# Minibinder variants against Pseudoalteromonas NAD(P)H:quinone oxidoreductase

The binder covers a surface of NAD(P)H:quinone oxidoreductase from Pseudoalteromonas made up of a glutamate-rich helix, a neighbouring strand and nearby loops. All structures and outcomes here are computed by a predictive model, and none has been tested experimentally.

Target sequence: MSLNIVVLYHSSHGSVEAMAHEIAESIEQQGATALLRTFVKRQAHDIVISKDDLIHCDGLAFGTPTRFGMMASQAKSFWETTSDLWLKGQLIDKPACVFSSSSSMHGGNEATLLNLSLPLLHHGMMLLGVPYDVPELLSTETGGTPYGATHVAGTNNSNVLSKDEMKICHSVGKRLAQIASKLQ

Starting binder, 68 residues: SKEEEARDAAATAAAKKYKKRAIKKLKKVLASPGNSKDKKDEIIELKRLIKLTKRFLREFKKRKEARQ

Modelled complex:
Amino acid sequence: MSLNIVVLYHSSHGSVEAMAHEIAESIEQQGATALLRTFVKRQAHDIVISKDDLIHCDGLAFGTPTRFGMMASQAKSFWETTSDLWLKGQLIDKPACVFSSSSSMHGGNEATLLNLSLPLLHHGMMLLGVPYDVPELLSTETGGTPYGATHVAGTNNSNVLSKDEMKICHSVGKRLAQIASKLQ
Amino acid sequence: SKEEEARDAAATAAAKKYKKRAIKKLKKVLASPGNSKDKKDEIIELKRLIKLTKRFLREFKKRKEARQ
């Protein structure tokens, strides 16, 4: 059986969803299965996350837009329901990474990534950053970062993912799938 | 479950309709004159949406097959 990696996200304007799609594509290029999940059903195609999705996953990519340097409220609400998984240690040692989008360069992307990581660390997951052997991390003038992939969407959310942002998203999904495979 | 099947069937129908609309809009944008940044960005976004809906349709098909 191939690995199942959950790509769990909230997206208000499509920016985080675009990142989730690129991460999922790179996961599948590594031979794993990417399962796209949302916290709430906003679009007809959304598949809402279940606790079983997390229990059975081999890795997690978790992303929301910035909300004053914190995760979207929909994500926060979901994690507050997971005390039973935490008590049973069901996520312990699973690899995870985080991603986010902001309207501006200084809109709090990195602060949000650190905030997204907190429930993952509380669940005992192994948090992955973006290593500096990814050359776009040094050269990007748009989103980055060593804490996880980010996108700078512009004030009206009009920016598509830049070439560098896309390559960093691909590196995140590739690394997550490779580490999940090594941990088997 | 019967409720899960009904939700998946409705989502499948909506995703097929959404995909068809996106493909039609992409053809129209590709046929329009000019190569503005706005046109190039719209093409990128429409291609992404089409790929995304295809991915969801594939997953709904797999879920239906697993129930048989």
């Amino acid at each position: 059986m191939s690995l199942n990696i959950v790509v769990l996200y909230h997206s208000s304007h499509g920016s985080v969803e675009a990142m989730a799609h690129e991460i999922a594509e790179s996961i599948e290029q590594q031979g794993a299965t990417a399962l796209l999940r949302t916290f709430v059903k906003r679009q007809a195609h959304d598949i809402v996350i279940s606790k079983d999705d997390l229990i059975h996953c081999d890795g997690l990519a978790f992303g929301t837009p910035t909300r004053f340097g914190m995760m979207a409220s929909q994500a926060k609400s979901f994690w507050e329901t997971t005390s039973d998984l935490w008590l049973k240690g069901q996520l312990i040692d699973k690899p995870a990474c985080v991603f986010s989008s902001s309207s501006s360069m200084h809109g709090g992307n990195e602060a949000t990534l650190l905030n997204l990581s907190l429930p993952l660390l509380h669940h005992g997951m192994m948090l992955l950053g973006v290593p500096y052997d990814v050359p776009e991390l040094l050269s990007t003038e748009t989103g980055g970062t060593p804490y996880g992939a980010t996108h700078v969407a512009g004030t009206n959310n009009s920016n598509v993912l830049s070439k560098d942002e896309m390559k960093i998203c691909h590196s995140v999904g590739k690394r997550l799938a490779q580490i999940a495979s090594k941990l088997q | 479950s019967k409720e899960e099947e009904a939700r998946d069937a409705a989502a499948t129908a909506a995703a097929k309709k959404y995909k068809k609309r996106a493909i039609k809009k992409l053809k129209k944008v590709l046929a329009s004159p000019g190569n503005s940044k706005d046109k190039k960005d719209e093409i990128i976004e429409l291609k992404r949406l089409i790929k995304l809906t295809k991915r969801f349709l594939r997953e709904f098909k797999k879920r239906k097959e697993a129930r048989q």

The binder's second helix makes most of the starting contacts. Its D41, I44 and E45 rest against target V160, while its R48, K51, L52 and R55 line the target helix. Binder F56, E59 and F60 meet the target strand at L36 and R37 and the loop at H45 and I47. Each design makes one change to the current lead, the best-scoring sequence so far.

## R63Q

Binder R63, on the second helix, sits close to another positive side chain, target R37. With glutamine here, the design scores below the start, which remains the current lead. The model cannot place the variant confidently, so the contacts do not explain why removing an apparent repulsion fails to help.

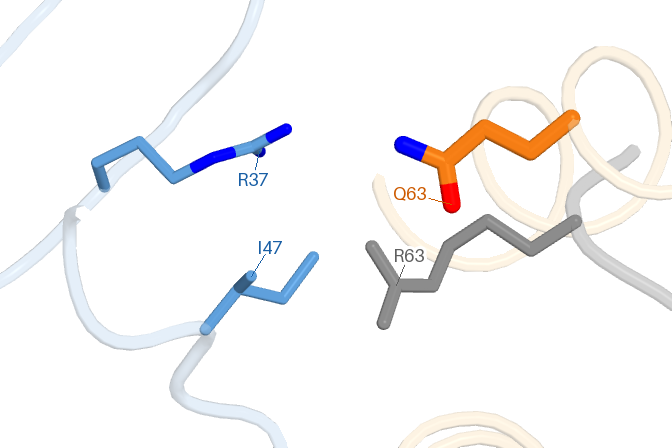
R63Q is shown near target R37 and I47, with the old side chain in gray, the new one in orange and target residues in blue. Each close-up shows one of several predicted models, with close polar atoms joined by dashes; the text goes by what most predictions agree on, which may be fewer bonds.

## A11L

On the first helix, binder A11 just grazes target K41 and A44. The change to leucine is predicted to be deleterious and is dropped. No reliable bound arrangement emerges, perhaps because a branched side chain needs more room than the target loop leaves.

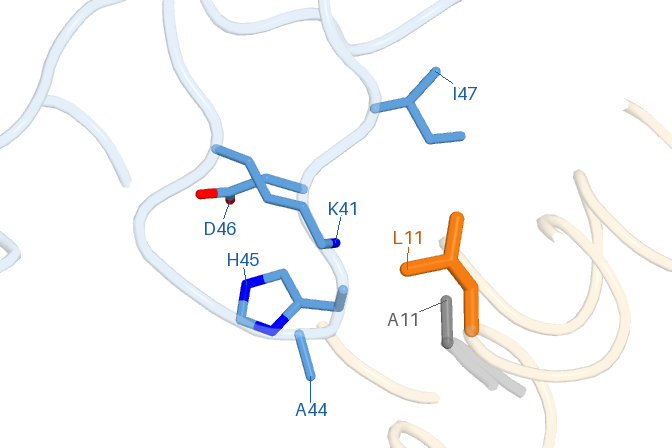
A11L is shown beside target K41, A44, H45, D46 and I47.

## Y18E

Binder Y18, also on the first helix, makes only marginal contact with target H45. The glutamate variant scores far above the start and becomes the current lead.

E18 forms a hydrogen bond to target H45. A carboxylate is a good acceptor for a histidine NH, and this bond probably helps anchor the first helix. Elsewhere, binder R58 gains a salt bridge with target E28, while binder K51 loses its bridge with target E25.

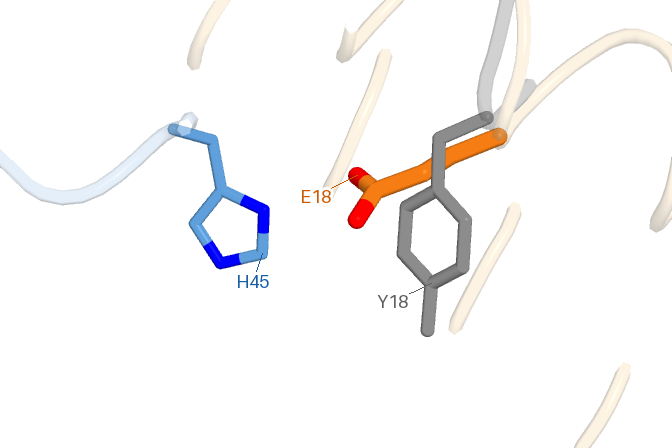
Y18E is shown with target H45.

## E59L

Binder E59 forms a salt bridge with target R37 and leans against target I47. Leucine makes the design far less likely to bind, by the model, so glutamate stays. The variant's placement is uncertain. Leucine could offer nonpolar contact but cannot pair with arginine, which suggests that the charge matters.

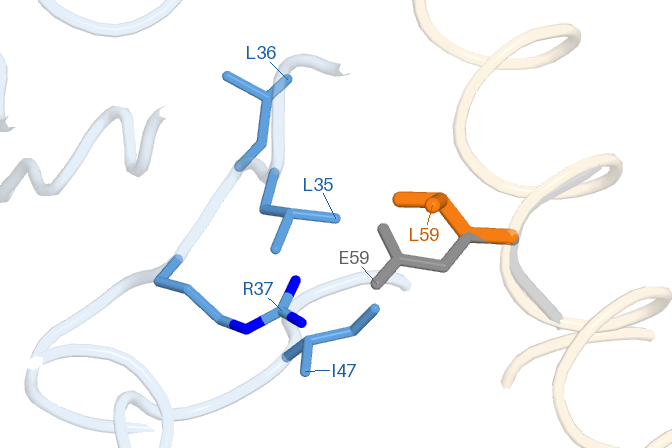
E59L is laid onto the earlier design's pose, beside target L35, L36, R37 and I47.

## D41Y

Early in the second helix, binder D41 touches target V160. The tyrosine variant is predicted to bind more weakly than the current lead and is set aside. Y41 touches the same valine, so the larger ring finds no new partner, but the contacts give no clear reason for the decline.

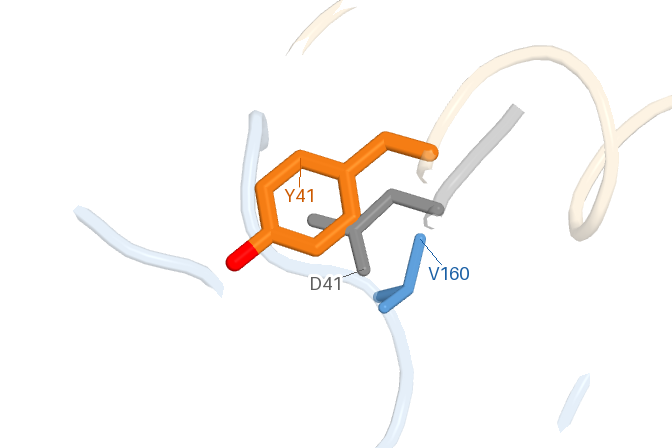
D41Y is shown next to target V160.

## L52F

Binder L52 lies midway along the interface, against target E17. Phenylalanine scores far below the current lead, and leucine is retained. The model finds no convincing complex. A rigid aromatic ring may be too bulky for this spot, keeping the second helix from seating.

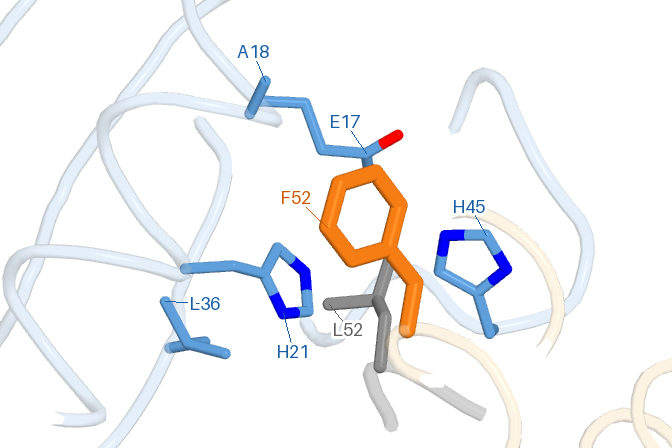
L52F is shown among target E17, A18, H21, L36 and H45.

## R48H

In the current lead, binder R48 lies across target A18 and H21 and forms a salt bridge with target E22. By the model, a design with histidine here is less likely to bind, and it is not kept. H48 preserves both packing contacts but loses the bridge, probably because histidine is shorter and mostly uncharged.

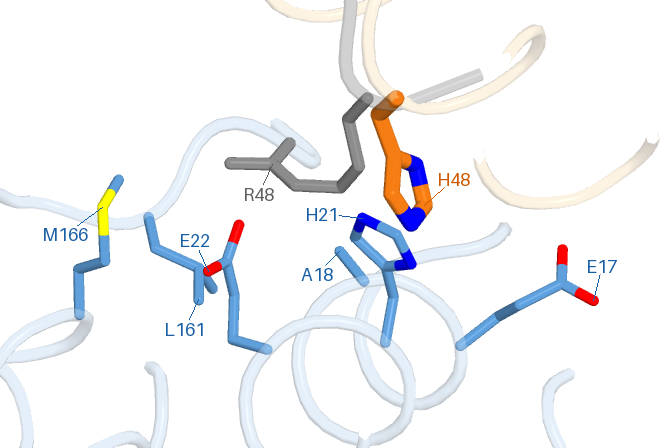
R48H is shown with nearby target residues, including A18, H21 and E22.

## A11L on the Y18E background

Leucine again replaces binder A11, which now only brushes target A44. The design scores far below the current lead, so alanine stays. Once more there is no dependable pose to inspect, though the results in both backgrounds are consistent with limited space beside the target loop.

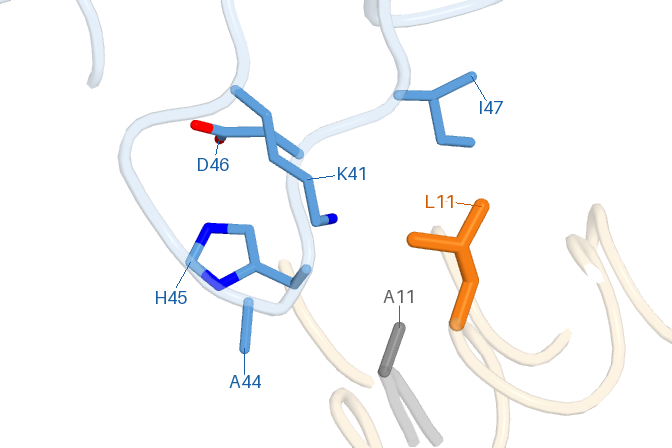
A11L is shown against target K41 and A44 through I47.

## R55K

Binder R55 forms salt bridges with target E25 and E28 and rests on target L36. The change to lysine is predicted to be strongly deleterious and is discarded. The resulting complex is too uncertain to assign contacts. Positive charge alone appears insufficient: arginine's longer reach and broad guanidinium group may be needed to engage both glutamates.

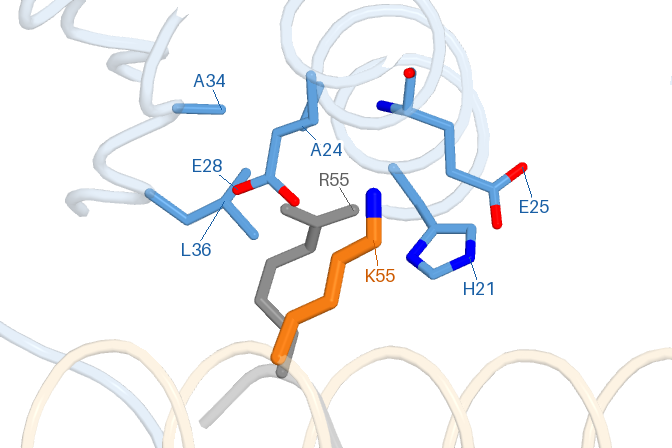
R55K is shown with target H21, A24, E25, E28, A34 and L36.

## F60Y

Binder F60 sits against target I47, and tyrosine adds a hydroxyl to its ring. This design is predicted to bind more tightly, making Y18E/F60Y the current lead.

Y60 keeps the contact with target I47 and adds one with H45. It also forms hydrogen bonds to target K41 and to the backbone of target H45 and D46. The hydroxyl likely helps by reaching polar groups in the loop while the ring stays packed. Binder R58 loses its salt bridge with target E28.

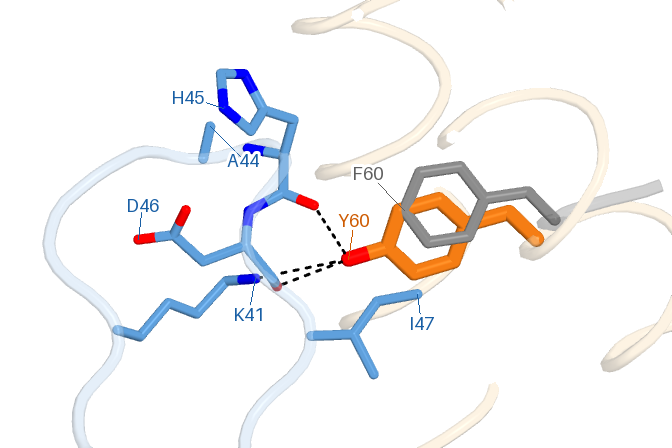
F60Y is shown beside target K41, A44, H45, D46 and I47.

## F56H

The ring of binder F56 contacts target L36, H45 and I47. With histidine in its place, the design scores far below the current lead and is not carried forward.

H56 touches the same residues, and binder R55 gains contact with target A24. However, binder E59 leaves target I47, and binder Y60 loses its packing against target H45 and its bond to the D46 backbone. A polar ring may sit poorly in this partly nonpolar patch and unsettle its neighbours.

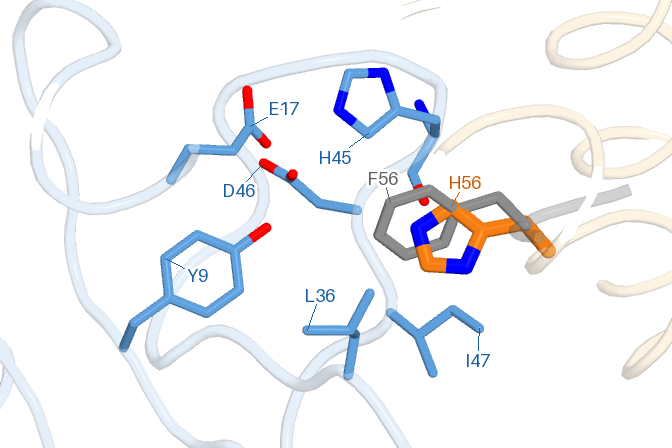
F56H is shown among target Y9, E17, L36, H45, D46 and I47.

## R63T

In the current lead, binder R63 rests against target I47. The threonine variant is predicted to bind much more weakly, so arginine remains.

T63 has no lasting contact with the target. Other contacts shift: binder R48 trades target E22 for E17, binder E59 leaves target I47, and binder Y60 stops packing against target H45. Since glutamine also scores below arginine, a long, charged side chain may help position this end of the helix. Threonine's low helix propensity could add to the cost.

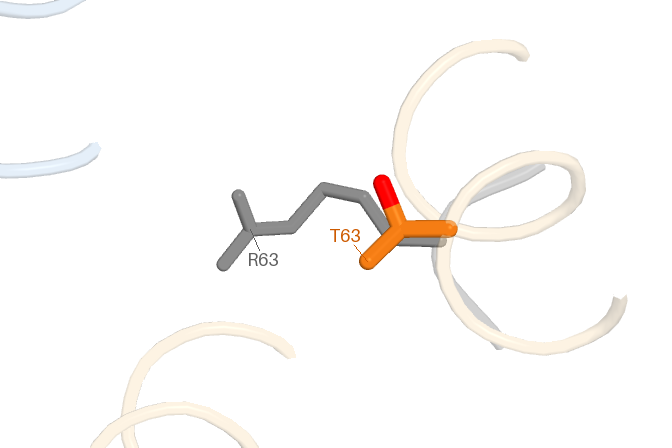
R63T is shown with the old binder laid onto the new pose and no target residue close enough to draw.

## R48N

Binder R48 still spans target A18 and H21 and pairs with target E22. Asparagine here is predicted to be strongly deleterious, and the current lead stands.

N48 makes no consistent target contact. Packing is also lost between binder E45, K51 and Y60 and target V160, H21 and H45, respectively. Together with R48H, this suggests that arginine supplies both reach and charge.

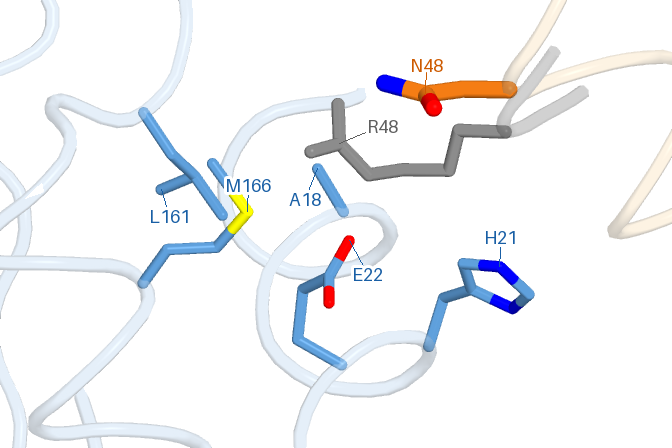
R48N is shown near target A18, H21, E22, L161 and M166.

## F56A

Alanine removes the ring that binder F56 sets against target L36, H45 and I47. The design scores above the current lead and replaces it.

A56 touches only target H45. Binder E18 now nestles against target A44 and H45 and gains a hydrogen bond to the H45 backbone. Binder Y60 gives up its backbone bonds and its packing against that histidine. The small side chain may let the target loop settle closer to binder E18, which the ring in F56H would not permit.

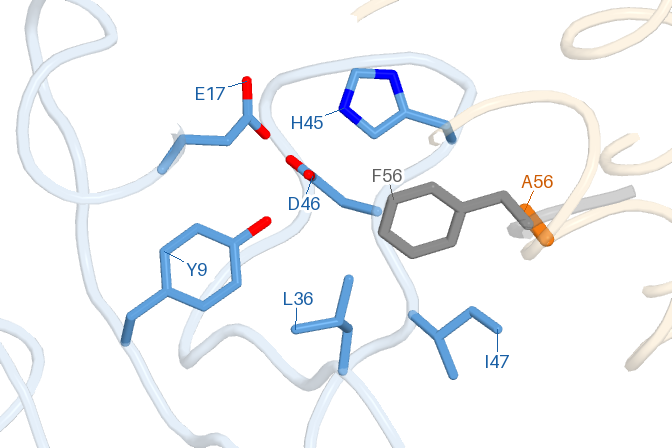
F56A is shown with target Y9, E17, L36, H45, D46 and I47.

## E59F

Binder E59 continues to pair with target R37 and touch target I47. By the model, the phenylalanine variant is far less likely to bind, and it is dropped. The binder adopts a different pose, with F59 against target A24, E28 and L36. As with E59L, the likely cause is the loss of a salt bridge that holds the helix in register.

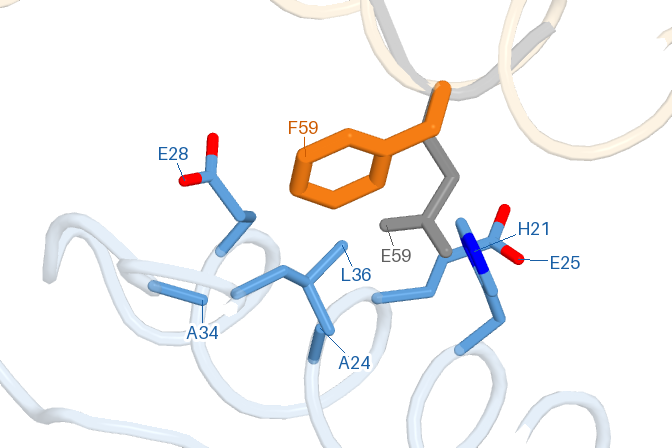
E59F is shown near target A24, E28 and L36, with the old binder laid onto the new pose.

## Y18E/F56A/F60Y

The best design overall carries Y18E/F56A/F60Y. It scores far above the start, and its interface is predicted with confidence.

Final binder: SKEEEARDAAATAAAKKEKKRAIKKLKKVLASPGNSKDKKDEIIELKRLIKLTKRALREYKKRKEARQ

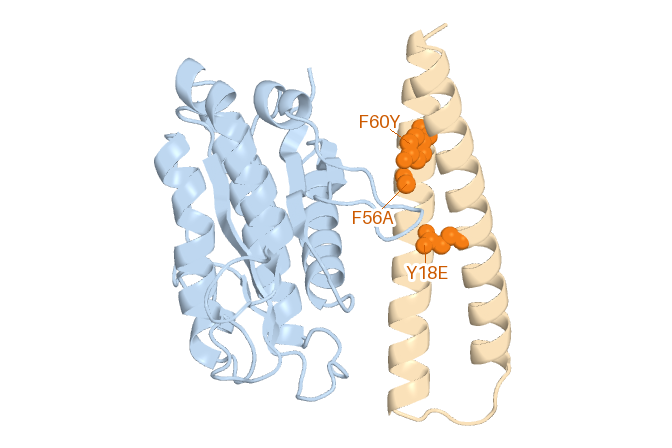
The whole final complex is shown with the target in pale blue, the binder in pale orange and the side chains that differ from the start as orange spheres.

## What the predictions favor

Along the target's helix and strand, the predictions favor complementary charges with enough reach. Binder R48 lies across target A18 and H21, binder R55 bridges target E25 and E28, and binder E59 pairs with target R37. Arginine is also preferred at binder position 63, despite the nearby positive charge.

At the target's H45 loop, they favor a hydrogen-bond acceptor, glutamate, at binder position 18, a small residue at 56 and tyrosine at 60. That tyrosine retains only its contact with target I47 in the final complex, so the role of its hydroxyl there is uncertain.

The binder changes to avoid, by the model, are extra bulk at 11, 41 and 52, shorter replacements for the arginines at 48, 55 and 63, histidine at 56, and hydrophobic residues at 59.